# Interface edits in an antibody Fv against ribosomal protein L30e

The target was 50S ribosomal protein L30e from a Candidatus Aenigmatarchaeota archaeon: MYIKVIFMKAANIIKDALKNKKLIIGTRTVTRGIKNGLVDTVIFASNCPEYIKSDLNYYAKITGMKLMEFEGNSAKLGETCGKPFNILVVGIKR

The starting binder was an antibody Fv: VH: EVQLQQSGAELVKAGASVKLSCPASGLDFTFYFMHWVKQRPEQGLEWIGRINLGTGVTKFDPKFQGKATITADTSSNTAYLQLSSLTSEDTAVYYCARALLMYLEYWGQGTTLTVSS VL: DIQMTQSSSSFSVSLGDRVTITCKATEDIISILAWYQQKPGSAPRLLISGASILETGVPSRFSGSGSGKDYTLSITSLQTEDVATYYCQQAYQLPYTFGGGTKLEIK

Predicted structure:
Amino acid sequence: MYIKVIFMKAANIIKDALKNKKLIIGTRTVTRGIKNGLVDTVIFASNCPEYIKSDLNYYAKITGMKLMEFEGNSAKLGETCGKPFNILVVGIKR
Amino acid sequence: EVQLQQSGAELVKAGASVKLSCPASGLDFTFYFMHWVKQRPEQGLEWIGRINLGTGVTKFDPKFQGKATITADTSSNTAYLQLSSLTSEDTAVYYCARALLMYLEYWGQGTTLTVSS
Amino acid sequence: DIQMTQSSSSFSVSLGDRVTITCKATEDIISILAWYQQKPGSAPRLLISGASILETGVPSRFSGSGSGKDYTLSITSLQTEDVATYYCQQAYQLPYTFGGGTKLEIK
Repeated sequence: MYIKVIFMKAANIIKDALKNKKLIIGTRTVTRGIKNGLVDTVIFASNCPEYIKSDLNYYAKITGMKLMEFEGNSAKLGETCGKPFNILVVGIKR
Repeated sequence: EVQLQQSGAELVKAGASVKLSCPASGLDFTFYFMHWVKQRPEQGLEWIGRINLGTGVTKFDPKFQGKATITADTSSNTAYLQLSSLTSEDTAVYYCARALLMYLEYWGQGTTLTVSS
Repeated sequence: DIQMTQSSSSFSVSLGDRVTITCKATEDIISILAWYQQKPGSAPRLLISGASILETGVPSRFSGSGSGKDYTLSITSLQTEDVATYYCQQAYQLPYTFGGGTKLEIK
């Protein structure tokens, strides 16, 4: 019997966070949540600017929060969040 | 604890292919990137590409498009680098490096590949 | 592609010296730069990320600075274990690229 290896999808994590009202949307709001110790996981769009990603890398290192790339661009991330606008960064509350 | 134990040295004939492995242990490996870096004495360090261990998405230096394939197996926590159509220019040490994103925090010990004519 | 140039390939140094290693990018990389230390027979070790952020476990005698295209790694009071080759790397734009390395040698 062959067992298929399946990669995890960030979209499923986001949809679960939406259902549980734990999703934080937007770079500024997520950054504030990180600094206040409220964020477990950050997910960023594939077209997220490098300076934002460098800052997120630093925060993940010092806080132990998880960092994950979304499998699409900011338009797709916005769509996944049920929003009509582009989203570069989302966070999942602890 | 993170442990990157790369596969042992390889001696392979020109024209063949080789698949190098980078097993990792430790916590949830799917929240990391695995990068591959080539080192030759006269060429220094060259970034080959990376794989998102959570999504399987890869990125490559265009120089290595068609030469290198990067894969991962999440059930065994192992990343792979396959090199095709080997030439003497592929003789090098190949490192895997785990990263949260772009800064290469933990490196494997390197695998020496020698391509013989 | 962004090219990274380390103008000195080697320095002869003495224990206790202050050593400064330079790295220049062909484009502004807005401090998205790393420094690595590599000893013979070993893999590189990340010392500094974001041009100036010291990695955990790296001695405080190491520091990084710079902006735009020009970056430096400094070692105050050089120790014997600091004898190695040092590489810069930009992570601002794919493909990531490394400098050619600067080797420190004891006089």

Binder residues are prefixed VH or VL, unprefixed residues belong to the target, and numbering is sequential along each chain. Every structure and binding outcome described here was computed rather than measured.

The site comprised a helical stretch from E50 to K61 and neighbouring strand residues, including F44 and K66 to E69. In CDR-H3, VH L101 lay against F44, K53 and N57, flanked by VH L100 at A60 and VH M102 at K53 and S54. VH F31 and VH F33 of CDR-H1 covered the strand side, while VL met the helix around Y51 and Y58. Each mutant was compared with the best design up to that point, called the parent.

(1) VH L101F with VH Y103K was predicted to weaken binding greatly. In the parent, VH L101 nestled between strand and helix with a backbone hydrogen bond to N57, and VH Y103 hydrogen-bonded to S54. The mutant could not be placed reliably on the target. A rigid ring may have fitted poorly in the leucine's space, or the added lysine may have been repelled by K53 and K61.

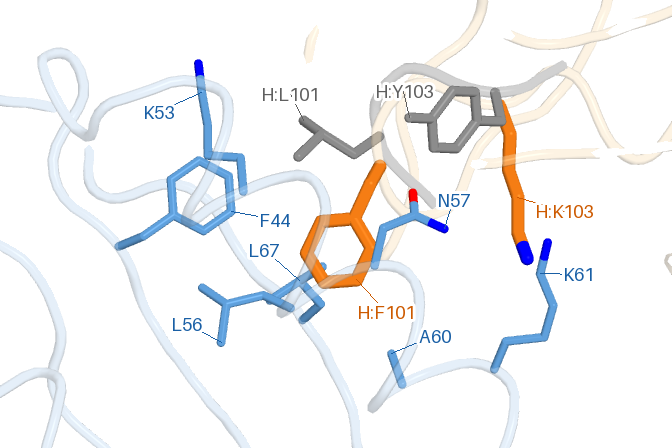
VH L101F and VH Y103K are overlaid on the parent's pose near F44, K53 and N57, with old side chains gray, new ones orange and target residues blue. Only one of the repeated predictions is pictured each time, with dashes for its possible hydrogen bonds; only those that persist from model to model count as bonds in the text.

(2) With VH T30L and VH Y103R, predicted affinity was much lower. VH T30, in CDR-H1, had only grazed M8, whereas VH Y103 had bonded to S54. No dependable binding mode emerged. A positive side chain facing the lysine-bearing helix was again a possible cause, although the leucine's effect could not be separated.

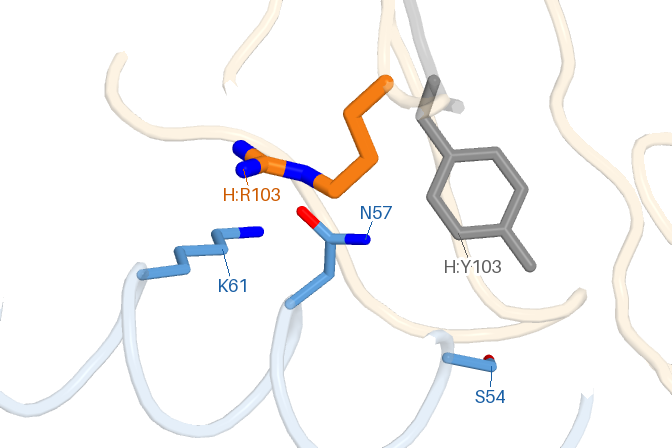
VH Y103R is shown with S54, N57 and K61.

(3) VH G56I with VL Y92R was predicted to be neutral, and the parent was retained. VH G56 in CDR-H2 had brushed F7, and the isoleucine found no consistent partner. In CDR-L3, arginine stayed as marginal to E50 as tyrosine had been, forming no salt bridge despite the opposite charges. Both positions appeared peripheral.

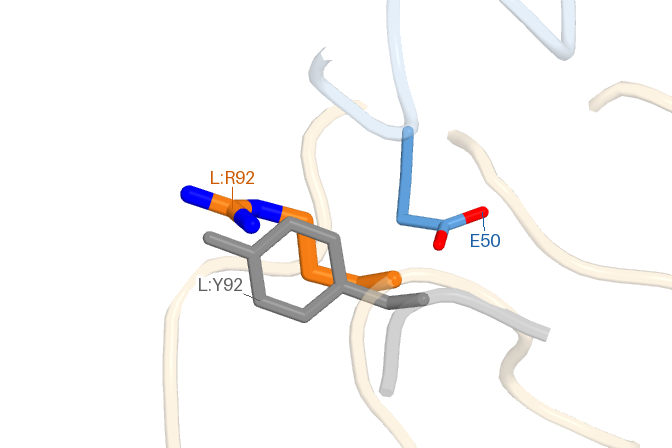
VL Y92R is shown beside E50.

(4) The mutant carrying VH M102R and VH Y103N underperformed badly in silico. The methionine had rested on K53 and S54, next to the tyrosine's hydrogen bond, and the mutant had no trustworthy pose. Arginine may have introduced repulsion from K53 in place of nonpolar packing, while asparagine offered much less surface than tyrosine.

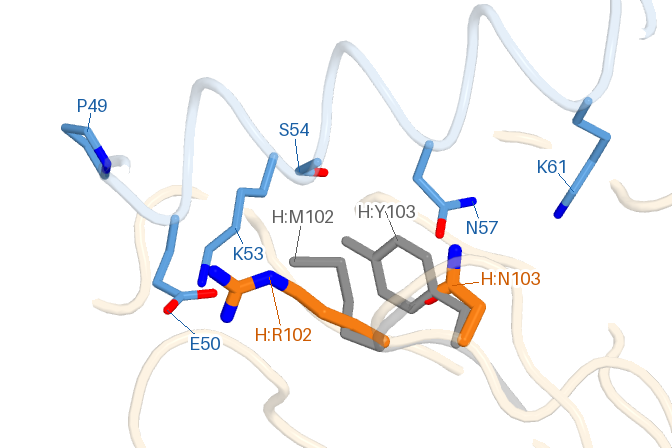
VH M102R and VH Y103N are overlaid on the parent's pose near K53, S54 and N57.

(5) VH L101Y with VL S49R was predicted to be strongly deleterious. Framework residue VL S49 had been in faint contact with K61, so arginine there risked like-charge repulsion. The complex was too uncertain to assign new contacts. Together with mutant 1, this suggested that the space beside F44, K53 and N57 disfavoured aromatic rings, though neither ring was tested alone.

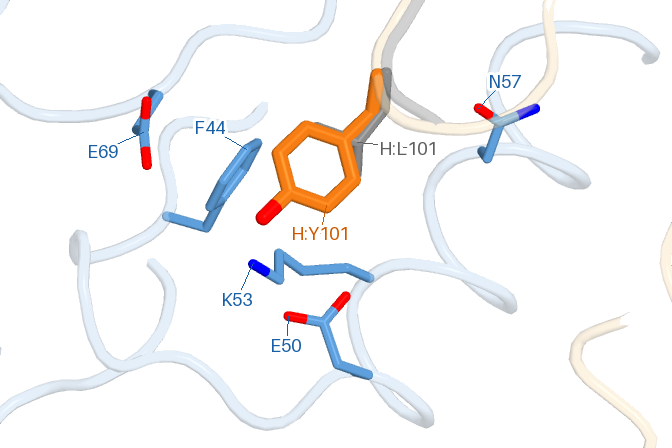
VH L101Y is overlaid on the parent's pose near F44, K53 and N57.

(6) After VH T30N and VH N52S, predicted binding was greatly improved, and this mutant became the parent. VH position 30 moved from grazing M8 to grazing M68, and VH position 52 remained at the fringe of E69. Elsewhere, VH T55 gained packing against M68, while VH Y103 lost its bond to S54 and VL I30 left Y51. The smaller serine may have let CDR-H2 settle onto the strand, but the edited residues' own contacts did not explain so large a gain.

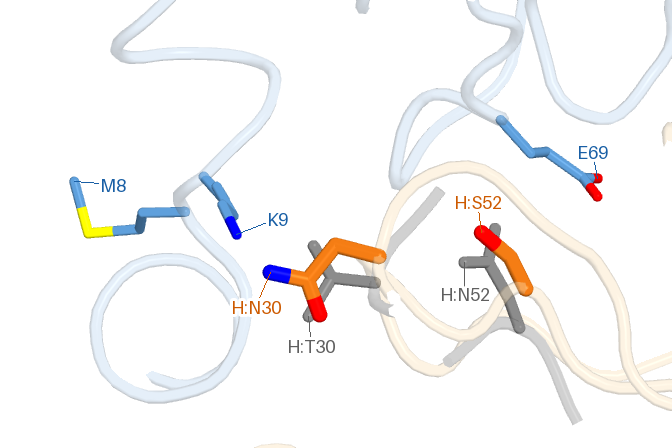
VH N52S and VH T30N are shown with M8, K9 and E69.

(7) VH T55Y and VL Y96S together sharply reduced predicted binding. VH T55 had lain against M68 and hydrogen-bonded to the backbone of E69, while VL Y96 had only skimmed E50. No reliable pose was obtained. Tyrosine holds its hydroxyl much farther from the main chain and probably could not reproduce threonine's close approach.

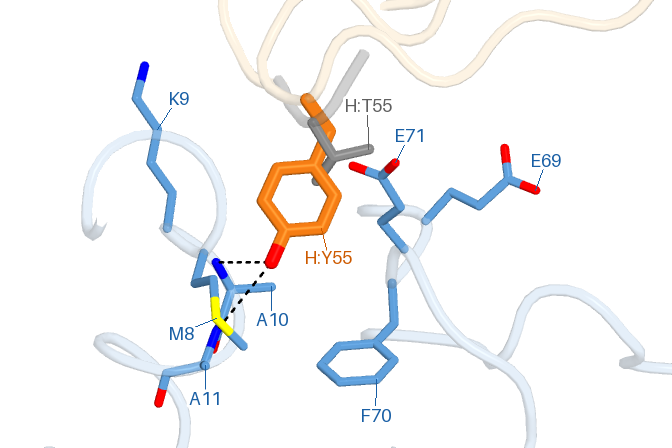
VH T55Y is shown with M8, E69 and E71.

(8) VH T55S with VH M102L outperformed the parent in silico, and both edits were carried forward. Serine kept the contact with M68 and the bond to the E69 backbone, so threonine's methyl group seemed dispensable. Leucine retained packing on S54 and N57 and the backbone bond to N57, but no longer leaned on K53. With no contact gained, the cause was unclear; the less flexible leucine may have been easier to order against the helix.

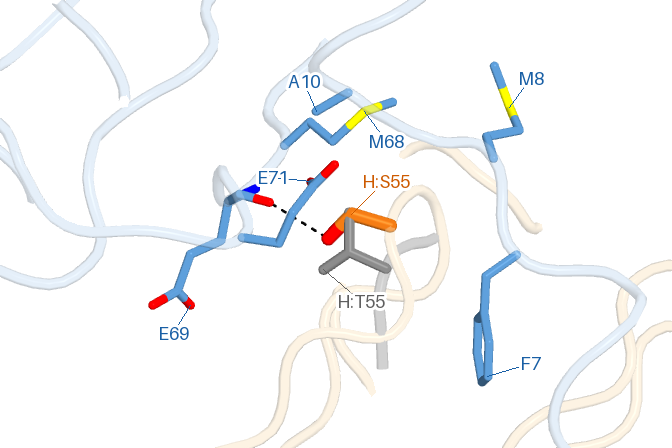
VH T55S is shown with M68, E69 and E71.

(9) For VH L100T with VH L102N, predicted affinity was far lower. Threonine still met A60 and K61, but asparagine gave up the leucine's packing and backbone bond, keeping only a faint contact with N57. VH S55 also left M68, and a salt bridge gained between VH E105 and K61 did not compensate. This part of CDR-H3 appeared to need nonpolar side chains, even against polar helix residues.

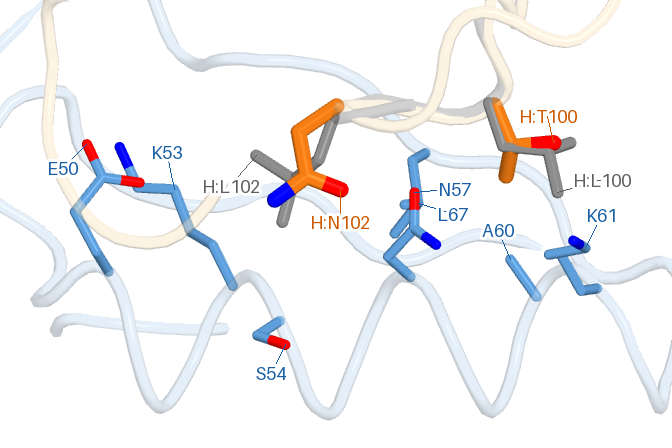
VH L100T and VH L102N are shown with S54, N57, A60 and K61.

(10) VH F31Y with VH I51T left predicted binding essentially unchanged, and neither was kept. The phenylalanine had rested on K66, and tyrosine reached T41 and M68 as well. VH position 51 had no stable target contact in either form. The extra hydroxyl seemed tolerated, but broader contact brought no evident advantage.

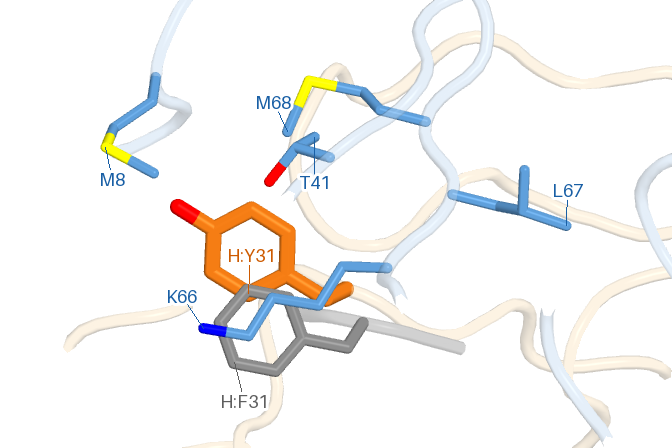
VH F31Y is shown with T41, K66 and M68.

(11) VH G54W with VL A91R was predicted to weaken binding markedly. Where glycine had brushed M8 and M68, tryptophan packed against K9, A10, I13 and M68. The arginine, replacing an alanine without steady contacts, scarcely reached E50. Although VH L102 gained contact with K53, VH F33 left M68, and E69 lost both its backbone bond with VH S52 and its salt bridge with VH K59. The bulky ring may have pried CDR-H2 away from these partners.

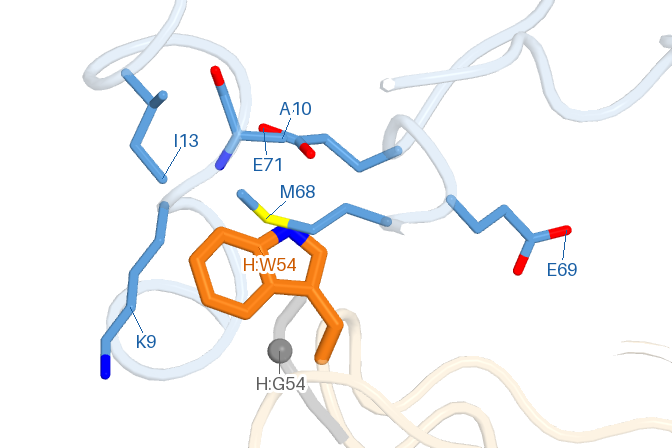
VH G54W is shown with K9, A10, I13 and M68.

(12) Combining VH L101K with VL I53V gave much lower predicted affinity. The modelled complex was unreliable. VL I53 in CDR-L2 had been marginal to K61, whereas VH L101 had engaged F44, K53 and N57. The likelier cause was therefore the lysine, which would place a charge against F44 and close to the positive K53.

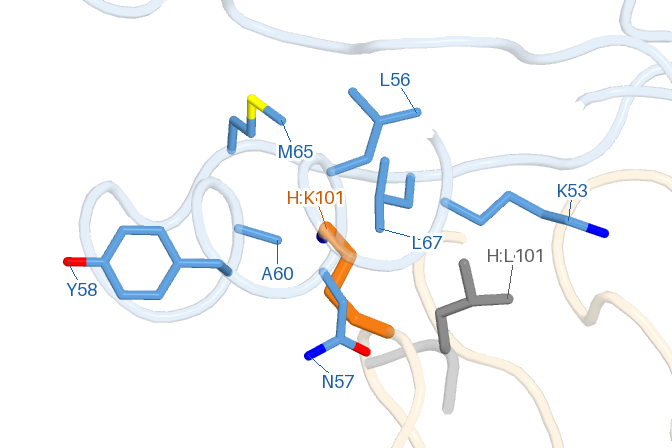
VH L101K is overlaid on the parent's pose near K53, N57 and L67.

(13) VH F33Y with VH S55A underperformed by a wide margin in silico. The phenylalanine had spanned F44, L67, M68 and E69; tyrosine kept only the F44 packing and hydrogen-bonded to E69. Alanine, lacking a hydroxyl, lost the bond to the E69 backbone and lay against E69 and E71 instead of M68. VH S52 and VH K59 also lost their bonds to E69, and VH V57 left E71. Either edit could have disturbed this network.

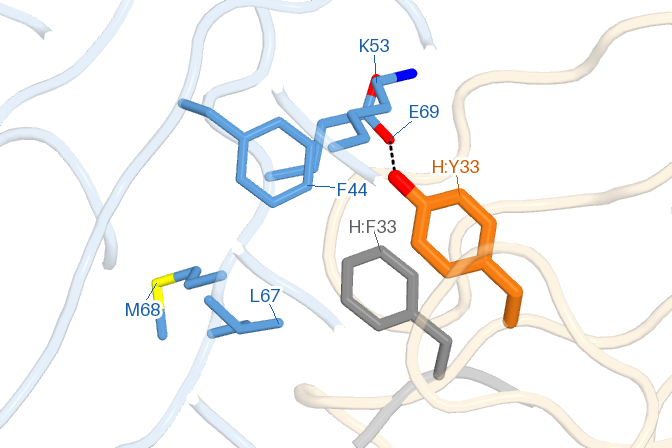
VH F33Y is shown with F44, L67, M68 and E69.

(14) The pair VH Y103N and VL Y96L was predicted to be highly deleterious. Asparagine traded the tyrosine's packing on N57 for a hydrogen bond, and leucine lost the slight contact with E50. Every mutant replacing VH Y103 had fared poorly, which suggested that its aromatic surface mattered, although a second edit was always present.

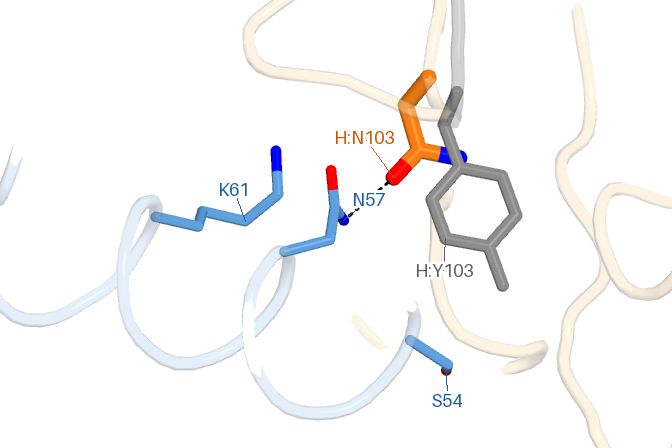
VH Y103N is shown with S54, N57 and K61.

(15) VH N30D with VH L53A was predicted to strengthen binding, and the mutant became the parent. The asparagine had been lying against M8, whereas aspartate formed a salt bridge with K9. VH position 53 had no consistent target contact before or after, and VH K59 gained a hydrogen bond to the S46 backbone. Charge pairing was a plausible explanation, though the alanine may have helped indirectly.

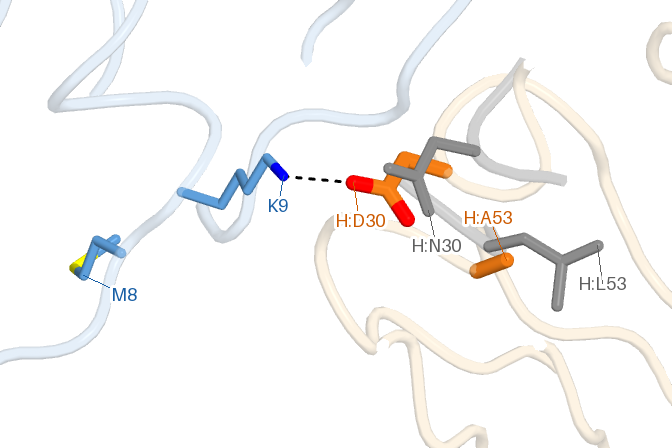
VH N30D and VH L53A are shown with M8 and K9.

(16) With VH Y32F and VH R50K, predicted binding was reduced, and the parent was retained. VH Y32 had grazed L67, and VH R50 had formed a salt bridge with E69 despite lying near K53. Neither replacement held a steady contact, and VH K59 lost its bond to S46. Lysine preserved the charge but may have lacked the reach and bonding geometry of arginine.

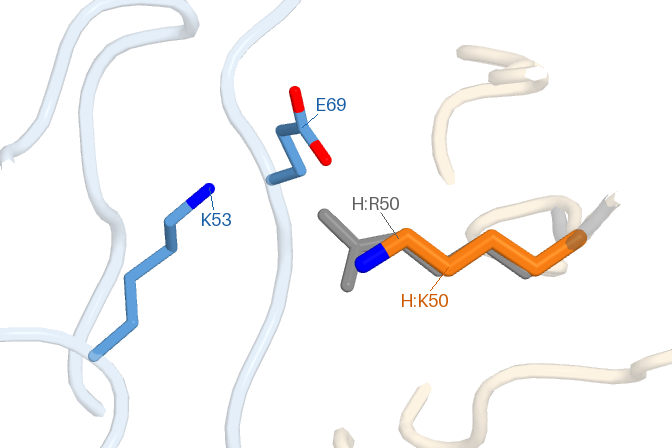
VH R50K is shown with K53 and E69.

The best design was mutant 15, which far outperformed the starting Fv in silico and had a confidently modelled interface. It differed from the start by VH T30D, VH N52S, VH L53A, VH T55S and VH M102L.

Its sequence was: VH: EVQLQQSGAELVKAGASVKLSCPASGLDFDFYFMHWVKQRPEQGLEWIGRISAGSGVTKFDPKFQGKATITADTSSNTAYLQLSSLTSEDTAVYYCARALLLYLEYWGQGTTLTVSS VL: DIQMTQSSSSFSVSLGDRVTITCKATEDIISILAWYQQKPGSAPRLLISGASILETGVPSRFSGSGSGKDYTLSITSLQTEDVATYYCQQAYQLPYTFGGGTKLEIK

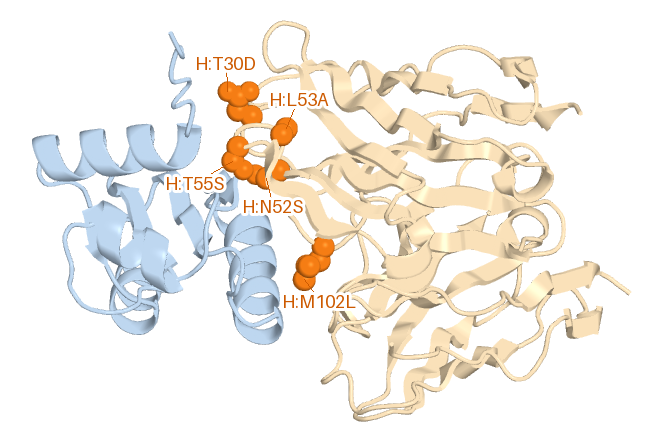
The final complex is shown with the target pale blue, the binder pale orange and side chains that differ from the start as orange spheres.

Because edits came in pairs, preferences at single positions remained inferences. On the helix, the predictions favoured an uncharged, largely aliphatic CDR-H3 tip: VH L100 on A60 and K61, VH L101 between F44 and N57, VH L102 on S54 and N57, and the aromatic VH Y103 on N57. VL supported this with a salt bridge from VL E55 to K61 and a hydrogen bond from VL Y96 to E50.

On the strands, they favoured an aromatic ring at VH 31, phenylalanine at VH 33, and small hydroxyl side chains at VH 52 and VH 55 to bond with the E69 backbone. Complementary charges completed the modelled interface, with VH R50 and VH K59 at E69, VH D28 at K66 and VH D30 at K9. The predictions disfavoured positive or small polar residues in the CDR-H3 tip, rings at VH 101, and bulk at VH 54 or VH 55, particularly where new contacts came at the expense of the bonds around E69.